Designing a minibinder against CymR

The target was the HTH-type transcriptional regulator CymR from Planctomycetia.

Target sequence: MKVSRTVTYAVQALLQLSVYEGEGPVPCNRLAREGRMPERFLLQILRDLVNSGILRSVRGVEGGYRLARSTDEITLEDIFEAVDSPLIASVPPLDEMPDNARETLMETFSGIAQGVREQLRAVRLVDLLKAHQAPASLTTN

Starting binder sequence: DEEEEEEEFSRLYKKYRIIAKEIMEETGSLKLTLKRMKALFKKDGVKPSHAKDFTAMFTIEYEDFEEQ

The predicted pose of the binder on its target:
């Protein structure tokens, strides 16, 4: 399974914004430079995150982006839905396939999609911040 | 002006990225996807500069598919 580059960069930007909370809004070029992400690609991600209500933008010379929700209120499901395709099952129509077989396929993959959404919903941005710090723990270094 | 143009491109990118991802899933080919997107941009009257920028931006997502 491969997580998209879009989702990966979205998470990285959100982690950076979480660390910088309290320093004021952070401009896209700083997030891109420090996270080593292509600036224009990141800009599209940040706009999606604003449109979804995860971020808000602040205009002006000292403007940029900041979290619109606390780190314990933002889930991986929220991030996926904001910057990637909806997590839904889809079975293309095929006339030769019996209706009961197609229904079973739909039920099966709808259940899988729901399980994925539930697992993503269980992981919050704050959980990623804690894991980000854990490898530097004094117990195994 | 530059900010307004970037906002226009962002709206275009969001709209067409969804379509391009569906074509990519169906074909497994970045080359075929971009060819079909070029035809769609012409049909929809998308500015040549925006079509070029879309291609560059979308390729970042999938740059390892067809170029290797």
């Amino acid at each position: 399974m491969k997580v998209s580059r879009t989702v990966t960069y979205a998470v990285q930007a959100l982690l950076q914004l979480s660390v910088y909370e309290g320093e004021g809004p952070v401009p896209c070029n700083r997030l891109a430079r420090e996270g080593r992400m292509p600036e224009r690609f990141l800009l599209q991600i940040l706009r999606d995150l604003v449109n979804s209500g995860i971020l808000r933008s602040v205009r002006g010379v000292e403007g940029g982006y900041r979290l619109a929700r606390s780190t314990d209120e933002i889930t991986l499901e929220d991030i996926f839905e904001a910057v990637d395709s909806p997590l839904i099952a889809s079975v293309p129509p095929l006339d030769e396939m019996p209706d009961n077989a197609r229904e079973t396929l739909m039920e099966t993959f709808s259940g899988i999609a729901q399980g994925v959404r539930e697992q993503l919903r269980a992981v919050r941005l704050v959980d990623l911040l804690k894991a980000h710090q854990a490898p530097a723990s004094l117990t195994t270094n | 002006d530059e900010e307004e143009e970037e906002e226009e491109f962002s709206r275009l990118y969001k709209k067409y990225r969804i379509i391009a991802k569906e074509i990519m899933e169906e074909t497994g080919s970045l080359k075929l996807t971009l060819k079909r997107m070029k035809a769609l941009f012409k049909k929809d009257g998308v500015k040549p500069s925006h079509a070029k920028d879309f291609t560059a931006m979308f390729t970042i997502e999938y740059e390892d598919f067809e170029e290797q």

Nothing here was measured experimentally, and all structures and effects on binding are computational predictions.

The first variant carried K14N, K21R and F65L, and was predicted to bind more weakly than the starting design, which remained the baseline. In the binder's first helix, K14 had formed a salt bridge with target D48, while K21 had paired with target D84 and hydrogen-bonded to S85. F65, in the third helix, had no stable contact. Neutral asparagine cannot form a salt bridge, a possible cost, but the variant could not be placed reliably on the target.

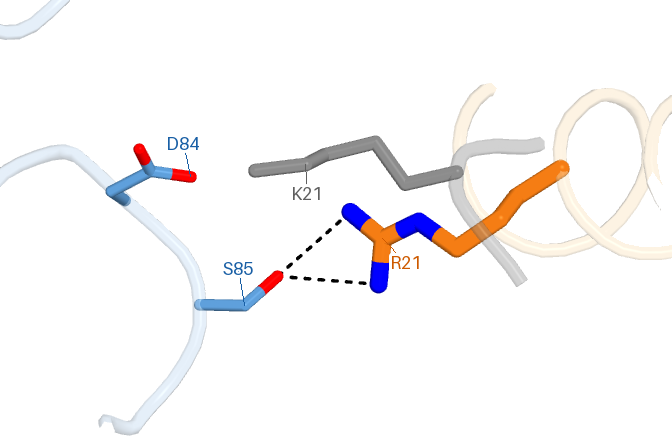
K21R beside target D84 and S85, with the old side chain gray, the new one orange and target residues blue. These views use one predicted model apiece and draw its polar contacts as dashes; the text follows the consensus of the predictions, so the two can differ.

E6D, E61K and F65L together were inferior by the score. Binder E6, in the first helix, had lain against target R40 and L43, pairing its charge with R40, and E61, in the third, had hydrogen-bonded to target T6. The mutations shortened one acid and reversed the other's charge, but with no dependable model of the complex, their effects could not be traced.

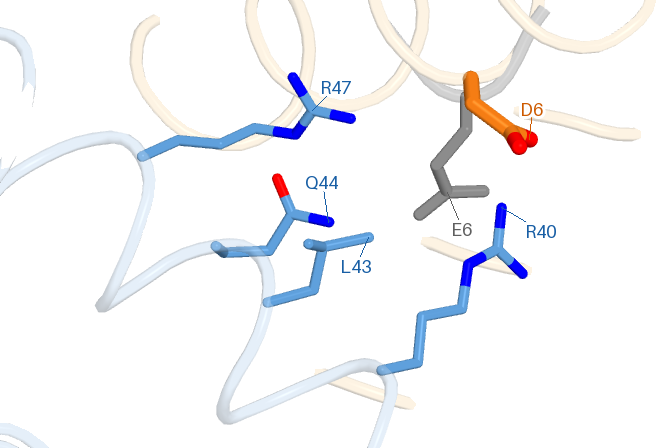
E6D overlaid on the baseline's pose, with target R40, L43, Q44 and R47.

Combining E7M, F9N and K14R in the first helix was predicted to impair binding. Binder E7 had only grazed target R47 and R59, whereas F9 had rested against R40. Arginine preserved the charge that K14 had offered target D48, though with a different shape, and asparagine removed the ring beside R40. Either change might have mattered, but the binder's position was uncertain.

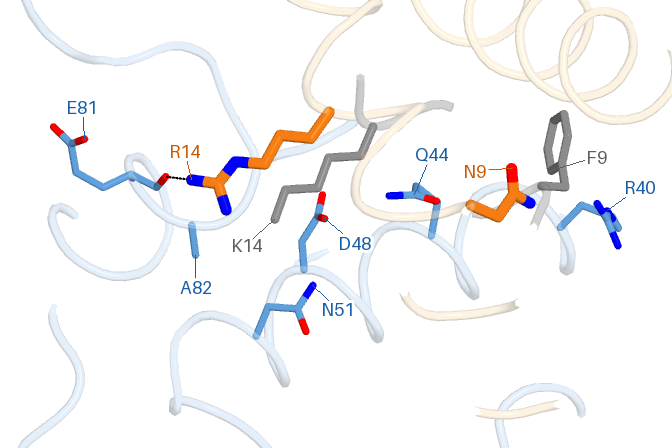
K14R and F9N with target R40, Q44, D48, N51, E81 and A82.

A variant with E7K, S10V and D64N was expected to hurt binding and gave no trustworthy placement. Binder S10, in the first helix, had hydrogen-bonded to target Q44 and R47, which valine's side chain cannot do. E7K put a positive charge near target R47, and D64N removed a negative one near R5. All were plausible costs against these basic and polar residues.

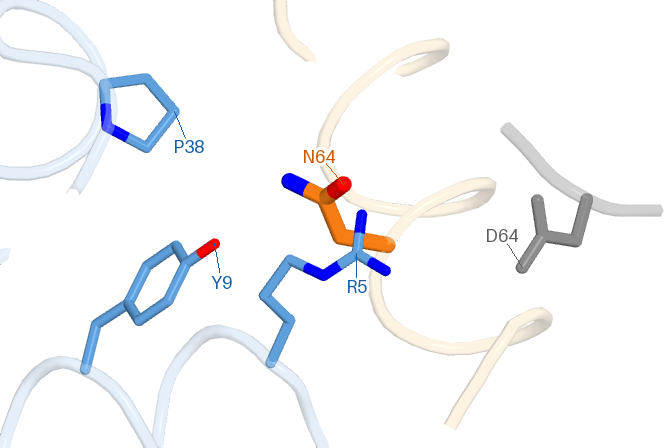
D64N overlaid on the baseline's pose, with target R5, Y9 and P38.

E7D, K21R, F54L and M57F gave a predicted gain and became the baseline. Binder D7 formed a salt bridge with target R47, which the longer glutamate had only brushed. In the third helix, F57 met the same target residues as methionine had, R40, F41 and Q44, and its flat ring may have fitted them better. R21 kept the lysine's contacts, and position 54 stayed off the interface.

Elsewhere, binder E63 and F65 came to rest against target R5 and K2, respectively, while E6 lost target L43 and I60 lost its backbone hydrogen bond to R5. No mutation could be credited alone.

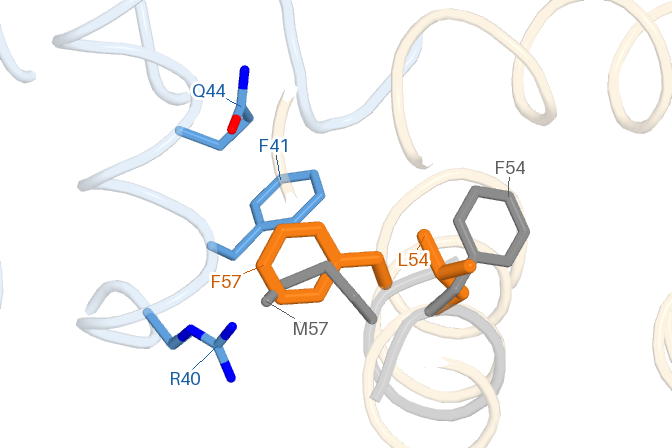
M57F and F54L with target R40, F41 and Q44.

With F9L, E61K and F65L added, the binder was predicted to bind more tightly, and all three were carried forward. Binder K61 exchanged the hydrogen bond to target T6 for a salt bridge with D84, a natural partner for lysine. L65 still lay against target K2 and S4, though without the backbone hydrogen bond to K2, and L9 only skimmed R40 and Q44. Binder R17 took over target D48 from K14, E6 gained packing with L43 and R47, and D53 lost its packing with R40. E61K and F65L had earlier appeared in a weaker variant, so their value apparently depended on the accompanying residues.

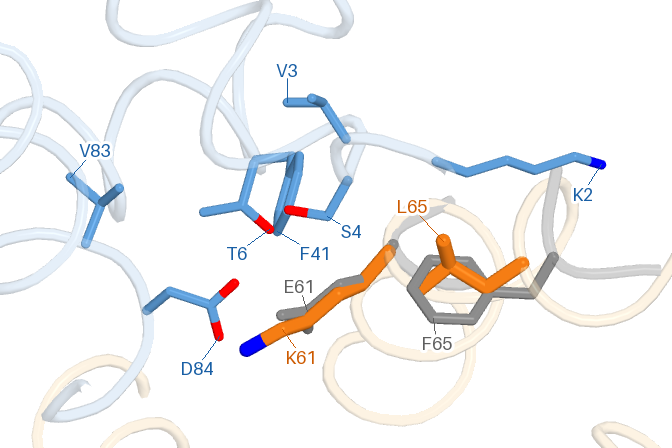
E61K and F65L with target K2, V3, S4, T6, F41, V83 and D84.

F57M and K61E, which restored two starting residues, produced a large predicted loss. The complex could no longer be modelled with confidence. The binder had given up the ring against target R40, F41 and Q44, and an acid replaced the lysine paired with target D84. Charge repulsion and poorer packing were both reasonable explanations.

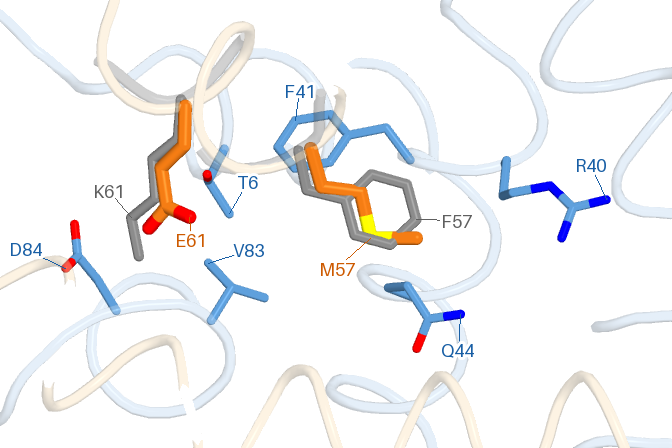
F57M and K61E with target T6, R40, F41, Q44, V83 and D84.

The combination of D7Y, K61L and Q68V was far inferior by the score, with no reliable binding position. Binder Q68, in the terminal loop, had made no lasting contact. Tyrosine and leucine, however, removed the charges paired with target R47 and D84, respectively, suggesting that hydrophobic bulk was a poor substitute for at least one of them.

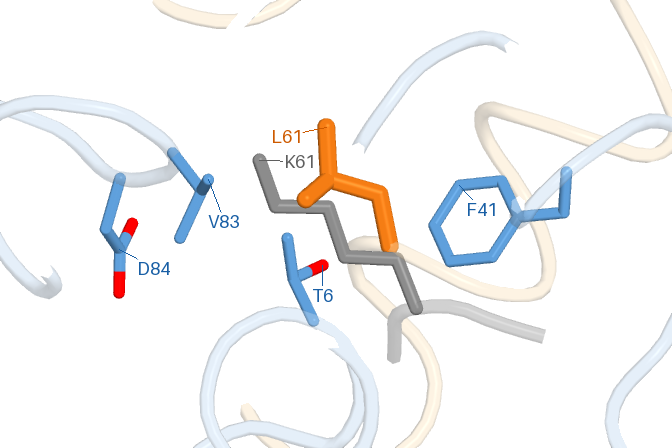
K61L with target T6, F41, V83 and D84.

E6A, L9R, F57T and D64E were predicted to impair binding severely and left the arrangement unresolved. Alanine removed the binder acid that had reached target R40, L43, Q44 and R47. R9 brought positive charge near target R40, threonine offered much less packing surface than F57, and E64 lengthened an acid by then paired with target R5. The loss could not be assigned among them.

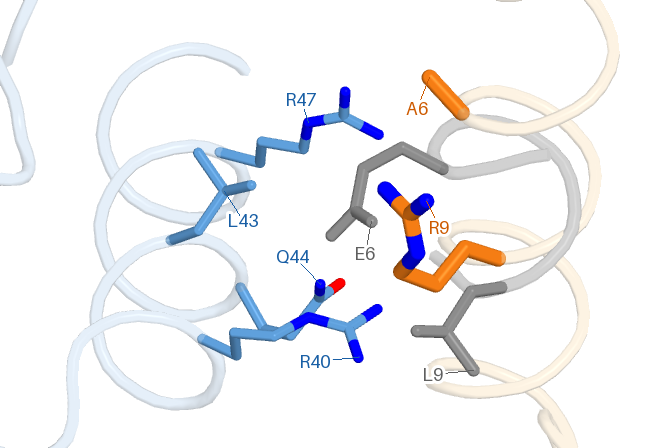
E6A and L9R overlaid on the baseline's pose, with target R40, L43, Q44 and R47.

A binder bearing D53E, F57M and I60V, all in the third helix, was predicted to bind much more weakly. D53 had formed a salt bridge with target R40, and glutamate kept that charge. F57 and I60 had both packed against target F41, with I60 also meeting P38. Losing the ring and trimming the isoleucine may have loosened this hydrophobic patch, although no convincing complex emerged to show it.

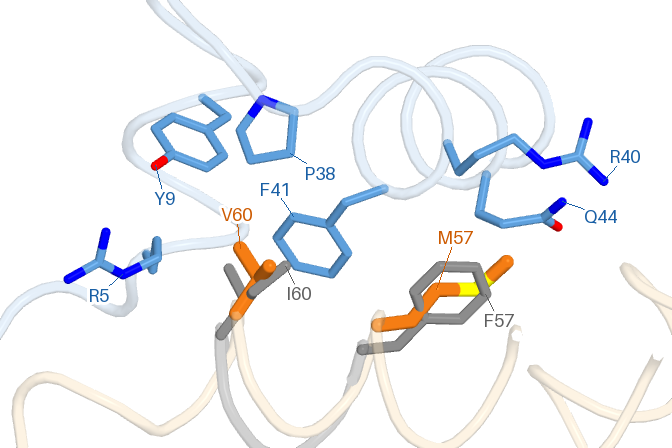
I60V and F57M with target R5, Y9, P38, R40, F41 and Q44.

D53R, D64N and L65I were expected to hurt binding greatly, and the binder's placement was again doubtful. R53 set a positive charge beside target R40, and N64 neutralized the partner of target R5. Isoleucine changed the branching of the side chain against target K2 and S4. The charge changes offered the simplest explanation, though neither was tested alone.

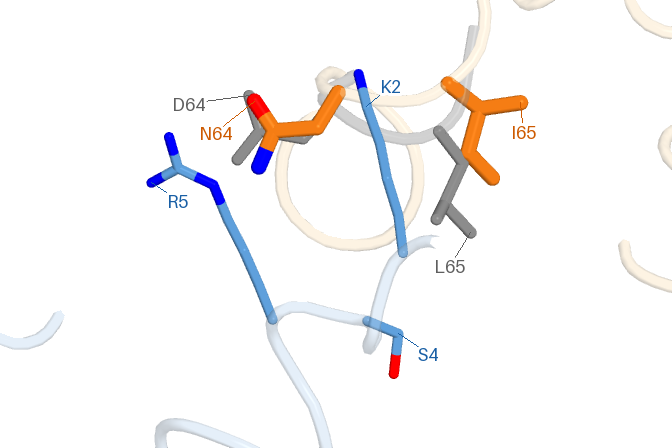
L65I and D64N overlaid on the baseline's pose, with target K2, S4 and R5.

Pairing L9S with R21L brought a large predicted loss and no credible complex. Binder L9 had hardly reached the target, and R21 in this baseline only rested against target S85. These modest contacts did not explain the size of the loss.

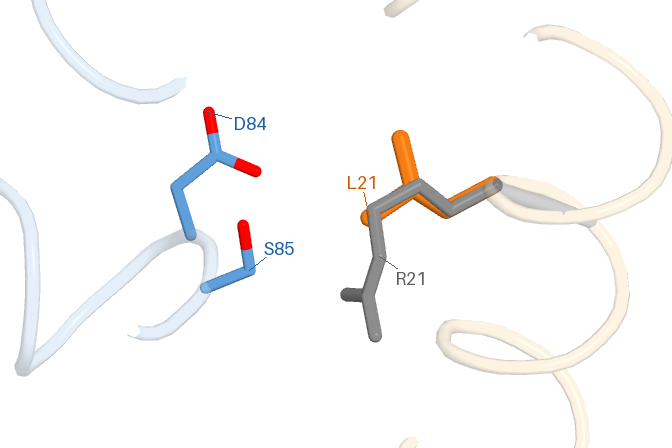
R21L overlaid on the baseline's pose, with target D84 and S85.

R21Q, E67Y and Q68G were also far inferior by the score and could not be positioned reliably. In the binder's tail, E67 had just grazed target K2, and Q68 had no consistent partner. This variant and the preceding one both removed the positive charge at position 21, hinting that it mattered near target D84 even without a steady salt bridge.

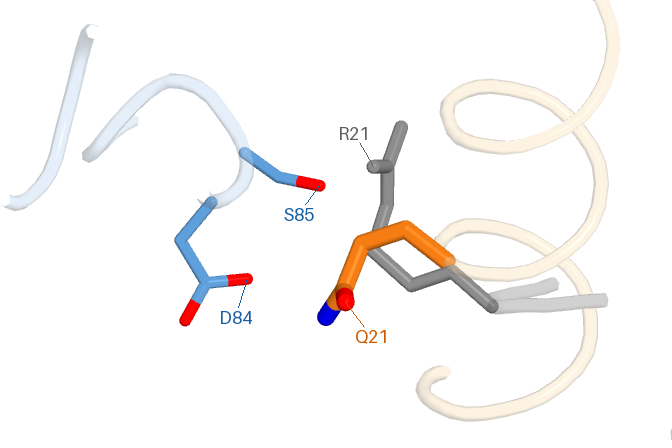
R21Q with target D84 and S85.

E6D, T33V and M37A were predicted to improve binding and formed the new baseline. Binder D6 kept the packing with target L43 and the backbone hydrogen bond to R47, but lost the R40 salt bridge, the Q44 hydrogen bond and the packing with R47. I60 gained contact with target R5. Positions 33 and 37, in the binder's second helix, had no steady target contact before or after. The contacts did not account well for the gain, and E6D had also been part of an earlier, weaker variant.

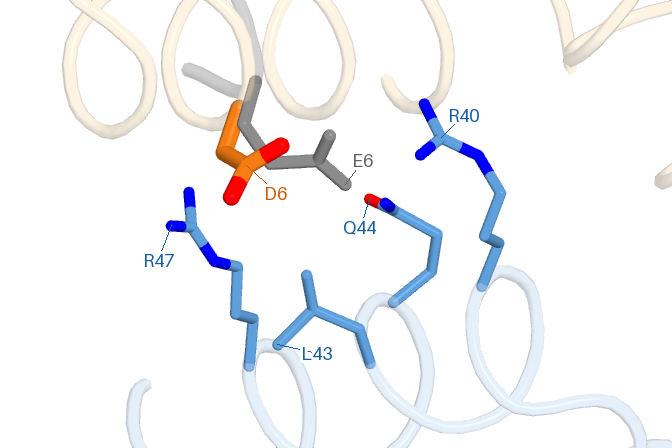
E6D with target R40, L43, Q44 and R47.

The first-helix mutations I23V and E25A were superior by the score and were kept. Neither position engaged the target in either design, but binder K61 gained a backbone hydrogen bond to target S4. The benefit was presumably indirect, perhaps through alanine's preference for helices or a small shift in the binder's packing.

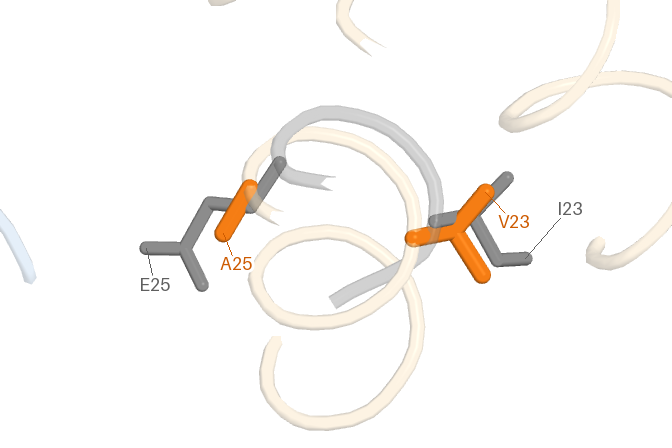
I23V and E25A, with no target residue close enough to be drawn.

A variant with E22Q, D53W and E67D was predicted to bind more tightly and was adopted. Binder W53 packed against target R40 in place of the aspartate's salt bridge, while D6 took up the charge pairing with R40. An indole ring can lie favorably against arginine, so the two may have complemented each other. L65 gained contact with target V3, and a backbone hydrogen bond to target K2 passed from D64 to E66. Positions 22 and 67 had no stable contacts, but the tryptophan's contribution was not isolated.

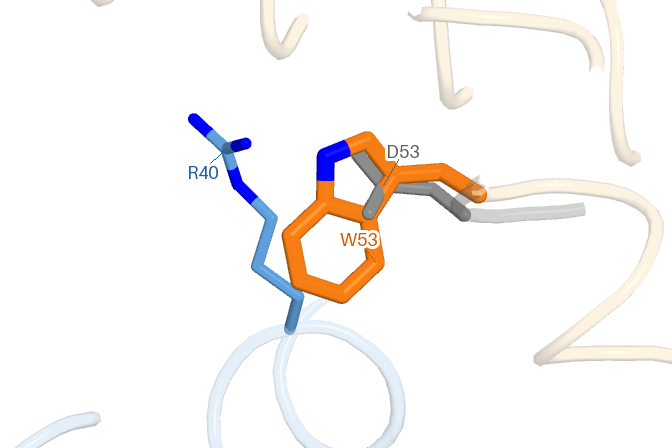
D53W with target R40.

This design was the best overall, far superior to the start by the score and with a confidently modelled interface.

Final binder sequence: DEEEEDDELSRLYKKYRIIARQVMAETGSLKLVLKRAKALFKKDGVKPSHAKWLTAFFTIKYEDLEDQ

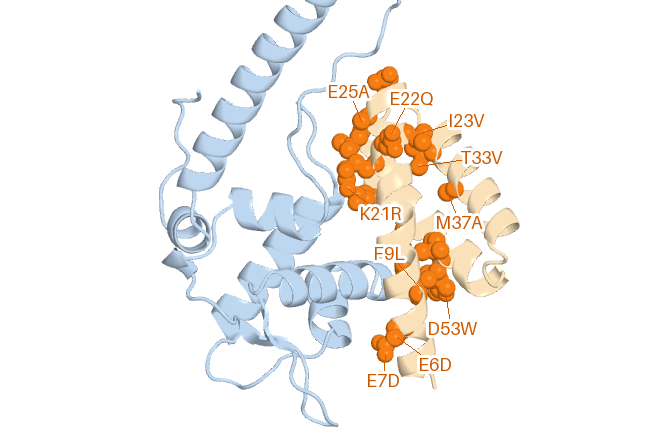
The final complex, with the target pale blue, the binder pale orange and side chains that differ from the start as orange spheres.

The predictions favored a binder that matched the target's charges around a small hydrophobic patch. On the binder's third helix, that meant aromatic F57 against target R40, F41 and Q44, I60 against P38 and F41, W53 against R40, and L65 along K2, V3 and S4. The target's arginines were met by acids, with binder D6 at R40, D7 at R47, and E63 and D64 at R5. Its acids were met by basic side chains, with binder R17 at D48, and R21 and K61 at D84. A small polar S10 supplied hydrogen bonds to target Q44 and R47, with binder Y13 resting against Q44.

The predictions disfavored variants that put positive charge beside the target's arginines, removed the charge at binder positions 7, 21, 61 or 64, or gave up the ring at 57. Because mutations always came in groups, these preferences are inferences about combinations, and any one of them could shift with its neighbors.